Engineer: The target is an XRE family transcriptional regulator from Arcanobacterium haemolyticum: MESISEKELIQRATMQAHEDRALIAQLRSIRTSKEQSEGLTQKVVAERMGTDQSNVSRLENGQSNITMRTLREYLLSIGAGIRYTVVDYGRKIELPAQDASRKAYRAHDNSSYFKVR

The starting antibody Fv is: VH: EVQLQESGPSLVKPSQTLSLTCSVTGDHHHYYRVSWIRKFPGNKLEYMGYISLAGDTYYHPSLKSRISITRDTSKNQYYLQLNSVTTEDTATYYCARGQMKYWGQGTSVTVSS VL: DIVLTQSPATLSVTPGDSVSLSCRASQSVSNKLHWYQQKSHESPRLLIKYASTLLSGIPSRFSGSGSGTDFTLSINSVETEDFGMYFCQQSSTDSRTFGGGTKLEIK

The two are predicted to dock like this:
């Protein structure tokens, strides 16, 4: 009962991979939005970080497995920051209490009645 | 144009602490990795370590117990401290920025009684 | 630590000769190998980064090649301003080891 299905594990991993790509896209968008106004090219970022421009390109295309240290350096080089929010799948979210005489509760992970606000 | 310049004592006695400053001019608005490198008599180069643009440091393992690299971003200055020096620390010391395209002119340090 | 072995230690040539300098790494550094020139009383000058990328302002007679453990700096038609020390450096690890250098001198 406390184990999760292989299908559910795959779904969580797929969601996380999507979030990683979305983060990379946001990072790239911030840098490119500053290319014209600030000259913030991949070459400039690479110089600040002391790395090759191809490494910056791979980071921005999702083609590298970066460390947290590297991410912090990249963020600072483009003038950006990240706030993290962690999801605990072991924590169940209960709906606000309602008068129990009027309603039955549902415990489905695909029900809109159980959405986290 | 970007310029780096090392400064500090040219003579240090054994067992003392060597303290050097790297002053960067010509670019006050951006942070870069800054590295420290030394050249021994006999034309041998040693990479000593760096401070990243985020303030994290790396030190060569052979120096890790004796070295400190710090910075003052308001002065655009970077500092090298090497404790408990011996005559084997006699070298020309350099700072370099970023991808190590920009180097200081170097400062010669002799460790001698 | 990755050891970089440069050969030859000294290379005596006449201006106009073409030369190759060798750098061998004790283990693979991929393409993370860089070449510096240092003339007397000057700071090192980065010539080539990441095995083969020539820095802006460096004469085209310089070129680099190799990957993994074996790397070469080539100079086509050496000029008098090219004499001095040449160092390779790896950045595959944070120790960022330098080679022992090759002295290019006039014959």

Where do they meet?

Analyst: On two helical stretches of the target, K43 to M49 and R69 to S77, and the loop from G50 to D52. Heavy-chain CDR-H1 and CDR-H3 meet the first stretch and the loop, CDR-H2 reaches the second, and the light chain meets D52. Numbering is sequential along each chain. All structures and binding effects here are computed estimates, unconfirmed by experiment.

Engineer: With that design as the template, what does heavy-chain R33Y do?

Analyst: R33 pairs backbones with target R48, hydrogen-bonds to the M49 backbone and lies against G50. The candidate scores below the template. It has no reliable modelled pose; perhaps a rigid ring fits poorly so near the target backbone.

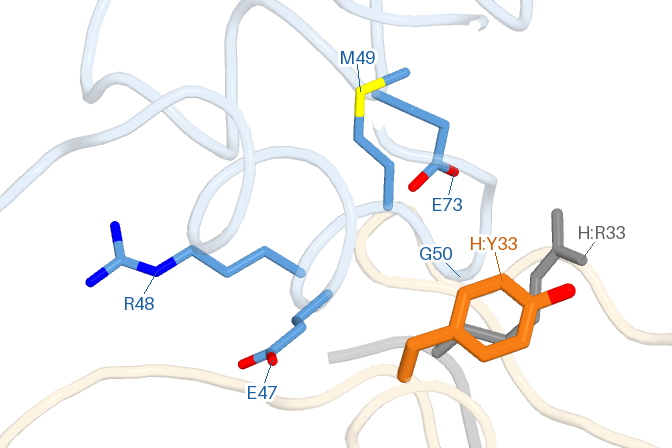
Heavy-chain R33Y near target R48, M49 and G50, with the old side chain gray, the new one orange and target residues blue. Dashes in these pictures mark polar contacts in a single prediction; the text goes by what most predictions agree on, which may be fewer bonds.

Engineer: And heavy-chain L53F/Y102H with light-chain Y50K?

Analyst: L53 nestles among target R48, M49, E73, L76 and S77, Y102 grazes E47, and light-chain Y50 rests on D52, bonding to its backbone. The combination is predicted to bind far worse. Its placement is uncertain, and no single replacement can be blamed.

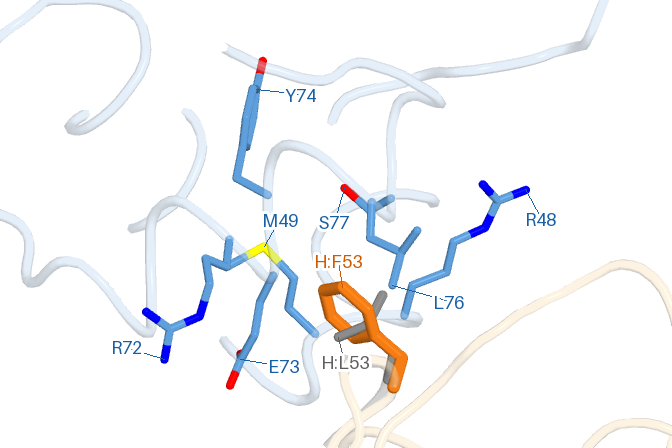
Heavy-chain L53F, overlaid on the template's pose, near target M49, E73, L76 and S77.

Engineer: What about heavy-chain R33K?

Analyst: This keeps the charge of the arginine that bonds to target M49's backbone. It is expected to hurt. Lysine retains the R48 backbone pairing and touches M49 and G50, but loses that M49 bond. The loss may contribute, although CDR-H2 gains hydrogen bonds to R69 and E73.

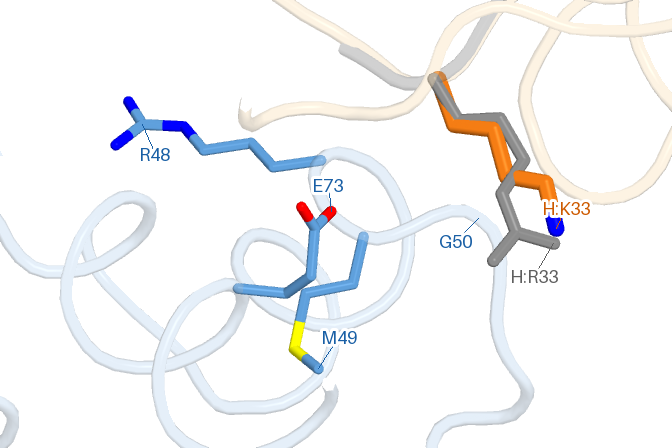
Heavy-chain R33K beside target R48, M49 and G50.

Engineer: How does heavy-chain Y102S fare?

Analyst: Y102 only brushes target E47. The candidate scores about level with the template, which stays. Serine makes no lasting contact, suggesting the ring contributes little.

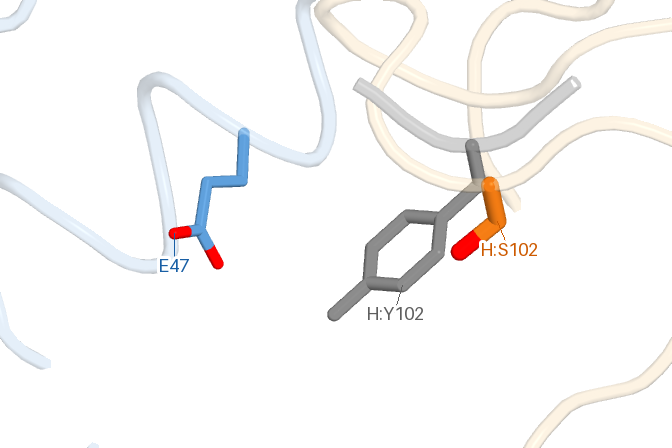
Heavy-chain Y102S with target E47.

Engineer: What happens with heavy-chain G98D?

Analyst: G98, in CDR-H3, lightly touches target E47 and G50. The replacement is far inferior by the score. No dependable pose emerges. A side chain may crowd this spot, and an acidic one could also repel E47.

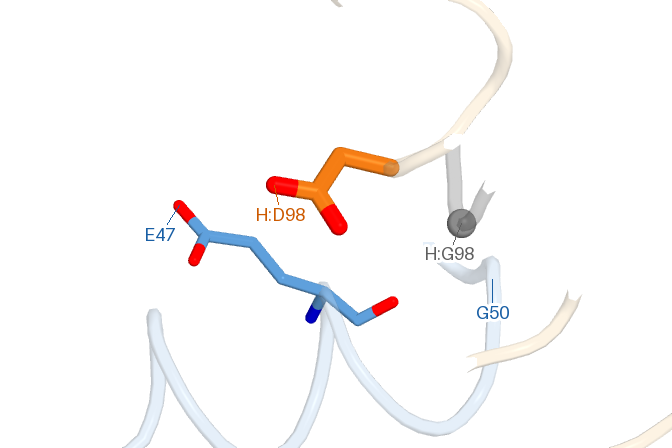
Heavy-chain G98D near target E47 and G50.

Engineer: And heavy-chain H30Q/R33I/K101S?

Analyst: H30 touches and hydrogen-bonds to target R48, R33 lies along R48 to G50, and K101 has no steady partner. This candidate is predicted to bind better and becomes the template. Q30 lets go of R48, I33 keeps the backbone pairing while resting against M49 and G50, and S101 hydrogen-bonds to E47. Compact, nonpolar isoleucine may suit that surface, but the credit cannot be divided. CDR-H2 also gains bonds to R69 and E73, as it does with R33K, so those alone cannot explain the result.

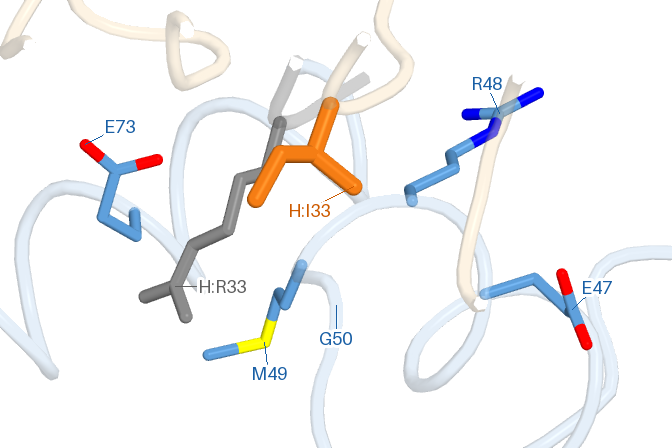
Heavy-chain R33I beside target R48, M49 and G50.

Engineer: What about heavy-chain Y32R/S101F with light-chain K32Y?

Analyst: Y32 leans against target E47 and R48, S101 bonds to E47, and light-chain K32 skims D52. Together the replacements score far below the template. The pose is unresolved. Arginine might repel R48, and phenylalanine cannot supply serine's hydrogen bond, but neither effect is isolated.

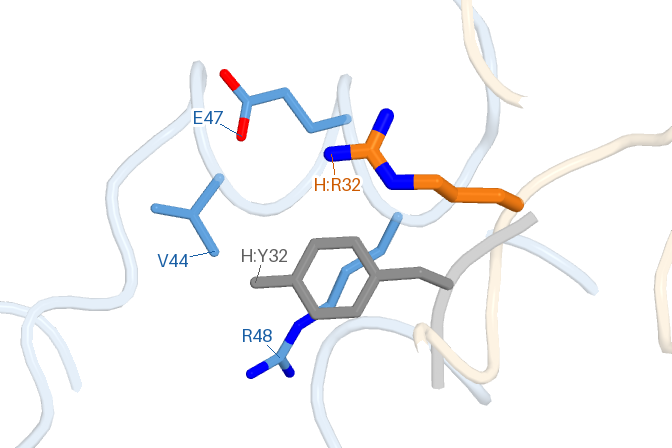
Heavy-chain Y32R near target V44, E47 and R48.

Engineer: What does heavy-chain Q99N do?

Analyst: Q99 bonds through its backbone to target E47, touches G50 and bonds to the T51 backbone. The replacement is expected to help, and is carried forward. Asparagine keeps all of that and settles against E47, while heavy-chain Q30 gains a bond to R48. The shorter amide probably fits this turn more snugly.

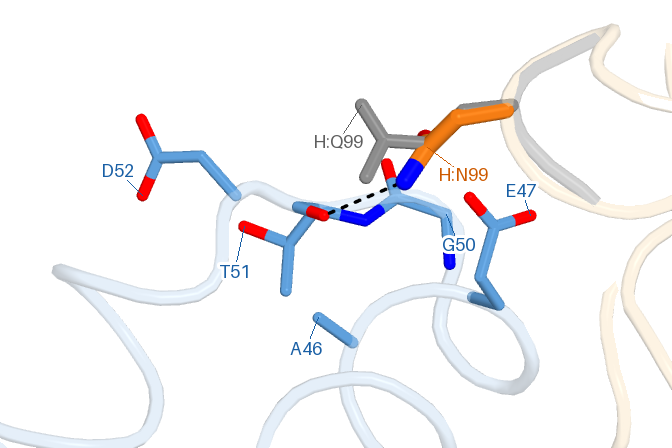
Heavy-chain Q99N among target E47, G50 and T51.

Engineer: And heavy-chain Y31Q?

Analyst: Y31 makes only glancing contact with target R48. Predicted binding is essentially unchanged, so the template stands. Q31 bonds to R48 through its backbone, which requires no particular side chain.

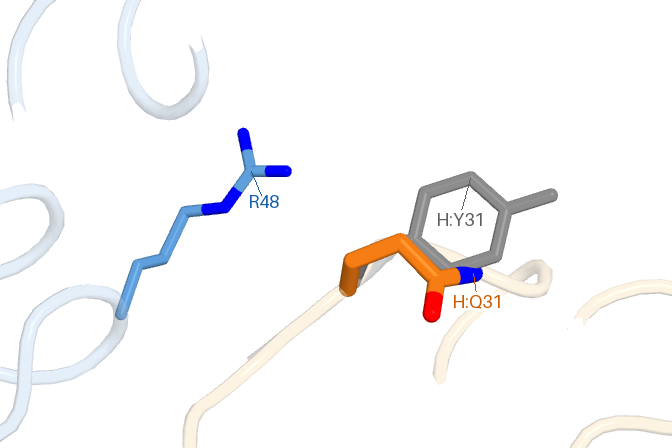
Heavy-chain Y31Q with target R48.

Engineer: How about heavy-chain Y31V/Y32L/G98R?

Analyst: Y31 grazes target R48, Y32 covers E47 and R48, and G98 brushes E47. By the score, this candidate is far inferior. It cannot be placed reliably. Bulk at 98 is a suspect, given G98D, though losing Y32's flat ring could also matter.

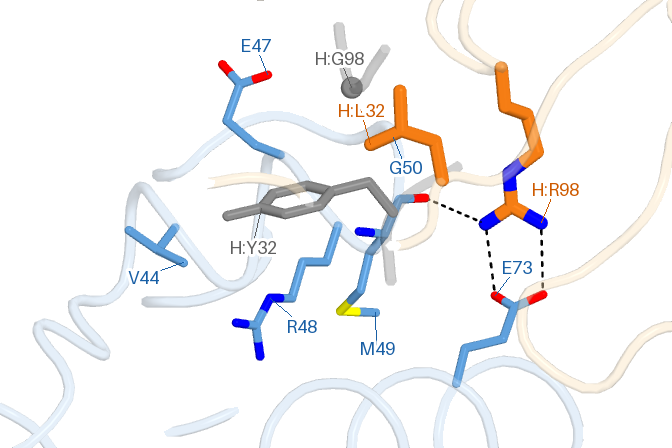
Heavy-chain Y32L/G98R near target E47, R48 and G50.

Engineer: And heavy-chain Y31D/S52G/G98S?

Analyst: Y31 and G98 sit at the margins of target R48 and E47 respectively, while S52 hydrogen-bonds to E73. The set is expected to hurt badly. There is no trustworthy pose to inspect. It removes both the hydroxyl serving E73 and the glycine at 98, so the cause remains open.

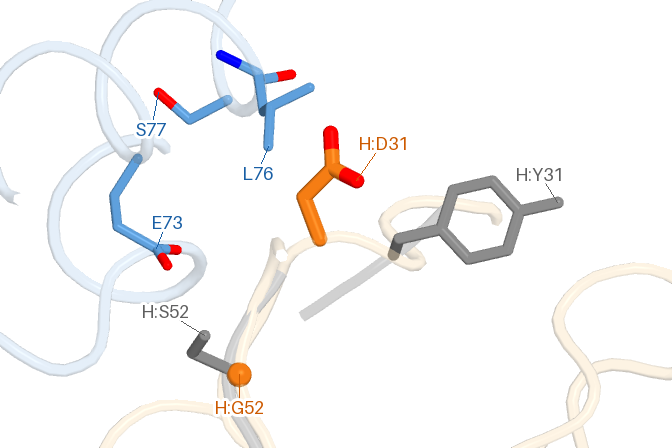
Heavy-chain Y31D/S52G, overlaid on the template's pose, with target E73, L76 and S77.

Engineer: What comes of heavy-chain A54F?

Analyst: A54 touches target R72, and its backbone bonds to E73. The candidate scores far below the template. The ring reaches R72 and L76, but heavy-chain S52, L53 and residue 54 itself lose their hydrogen bonds to E73, and Q30 loses R48. The bulk seems to displace CDR-H2, trading polar anchoring for nonpolar contact.

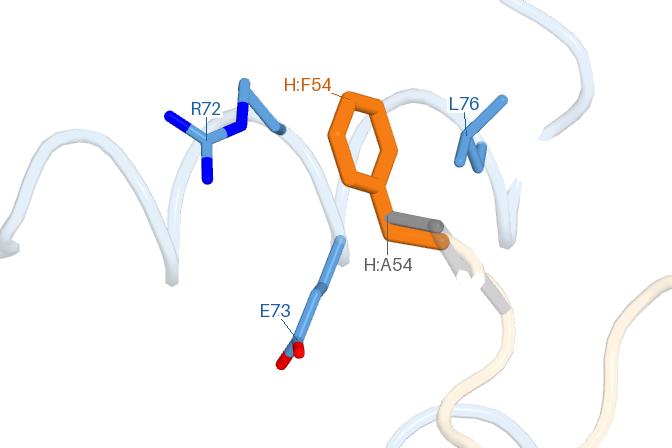
Heavy-chain A54F against target R72, E73 and L76.

Engineer: What about heavy-chain G98M?

Analyst: The glycine just skims target E47. With methionine, the antibody is predicted to bind far worse. M98 touches G50 and heavy-chain R97 gains a salt bridge to E47, but I33 loses its R48 backbone pairing and G50 contact, and N99 its backbone bond to E47. Since acidic and nonpolar replacements both fare badly, the likely problem is lack of room, or a backbone shape that needs glycine.

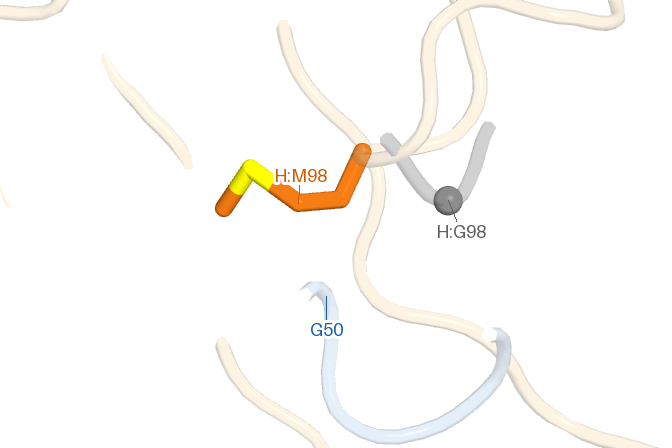
Heavy-chain G98M near target G50, with the template overlaid on the candidate's pose.

Engineer: And heavy-chain D56Y?

Analyst: In the current template, D56 forms a salt bridge with target R69 but sits near the like-charged E73. The candidate is superior by the score and becomes the template. Tyrosine lies against R69 and hydrogen-bonds to R72, probably engaging both arginines while relieving repulsion from E73. Elsewhere, heavy-chain A54 settles against E73, light-chain K32 forms a salt bridge with D52, and light-chain Y50 shifts its bond from D52's backbone to its side chain.

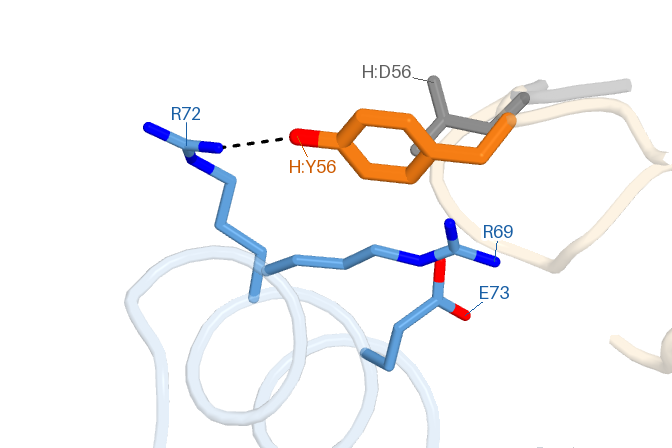
Heavy-chain D56Y among target R69, R72 and E73.

Engineer: What does heavy-chain Y31A do?

Analyst: Y31 still has only a light touch on target R48. The score hardly moves, and the template is retained. Alanine rests against R48, while heavy-chain A54 loses some contact with E73. As with glutamine, the side chain here appears to matter little.

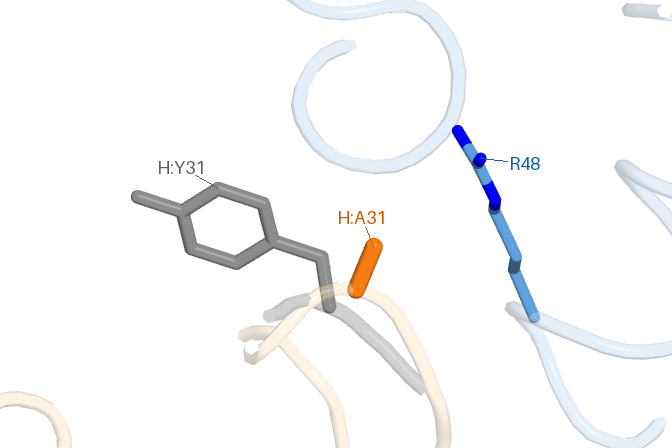
Heavy-chain Y31A with target R48.

Engineer: Which design is best overall?

Analyst: The one carrying heavy-chain H30Q/R33I/D56Y/Q99N/K101S, which scores far above the start and has a confidently predicted interface: VH: EVQLQESGPSLVKPSQTLSLTCSVTGDHHQYYIVSWIRKFPGNKLEYMGYISLAGYTYYHPSLKSRISITRDTSKNQYYLQLNSVTTEDTATYYCARGNMSYWGQGTSVTVSS VL: DIVLTQSPATLSVTPGDSVSLSCRASQSVSNKLHWYQQKSHESPRLLIKYASTLLSGIPSRFSGSGSGTDFTLSINSVETEDFGMYFCQQSSTDSRTFGGGTKLEIK

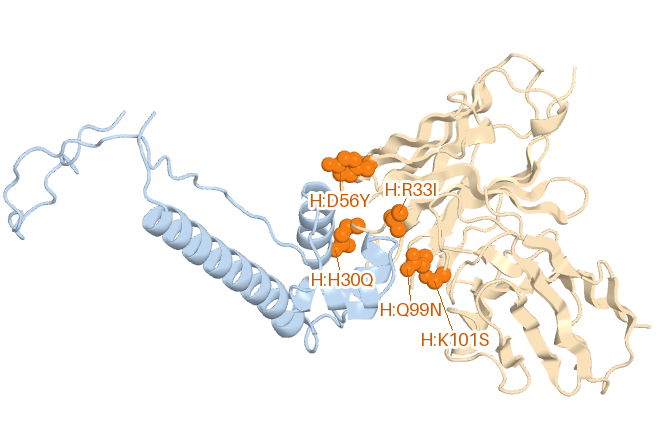
The whole final complex, target pale blue and binder pale orange, with side chains that differ from the start as orange spheres.

Engineer: So what does this target want from a binder?

Analyst: The predictions favor a close fit along target E47 to T51. On the heavy chain, that means Y32's ring over E47 and R48, backbone pairing with R48 at 33, glycine at 98, a short amide at 99 and a small hydroxyl at 101 for E47. Support for I33 and S101 comes only from a combined change.

At the other helix, they favor hydrogen bonds to E73 from heavy-chain S52 and the backbones of L53 and a small residue at 54. Leucine covers L76 and S77, while heavy-chain Y50 and Y56 engage R69 and R72. Light-chain K32 and Y50 hold target D52, and light-chain R96 bonds to G50's backbone.

Heavy-chain 31 and 102 look tolerant. The predictions argue against any side chain at heavy-chain 98, bulk at 54, tyrosine or lysine at 33, and an acid at 56 beside E73. New contacts seem a poor bargain when they cost the backbone hydrogen bonds that position the loops.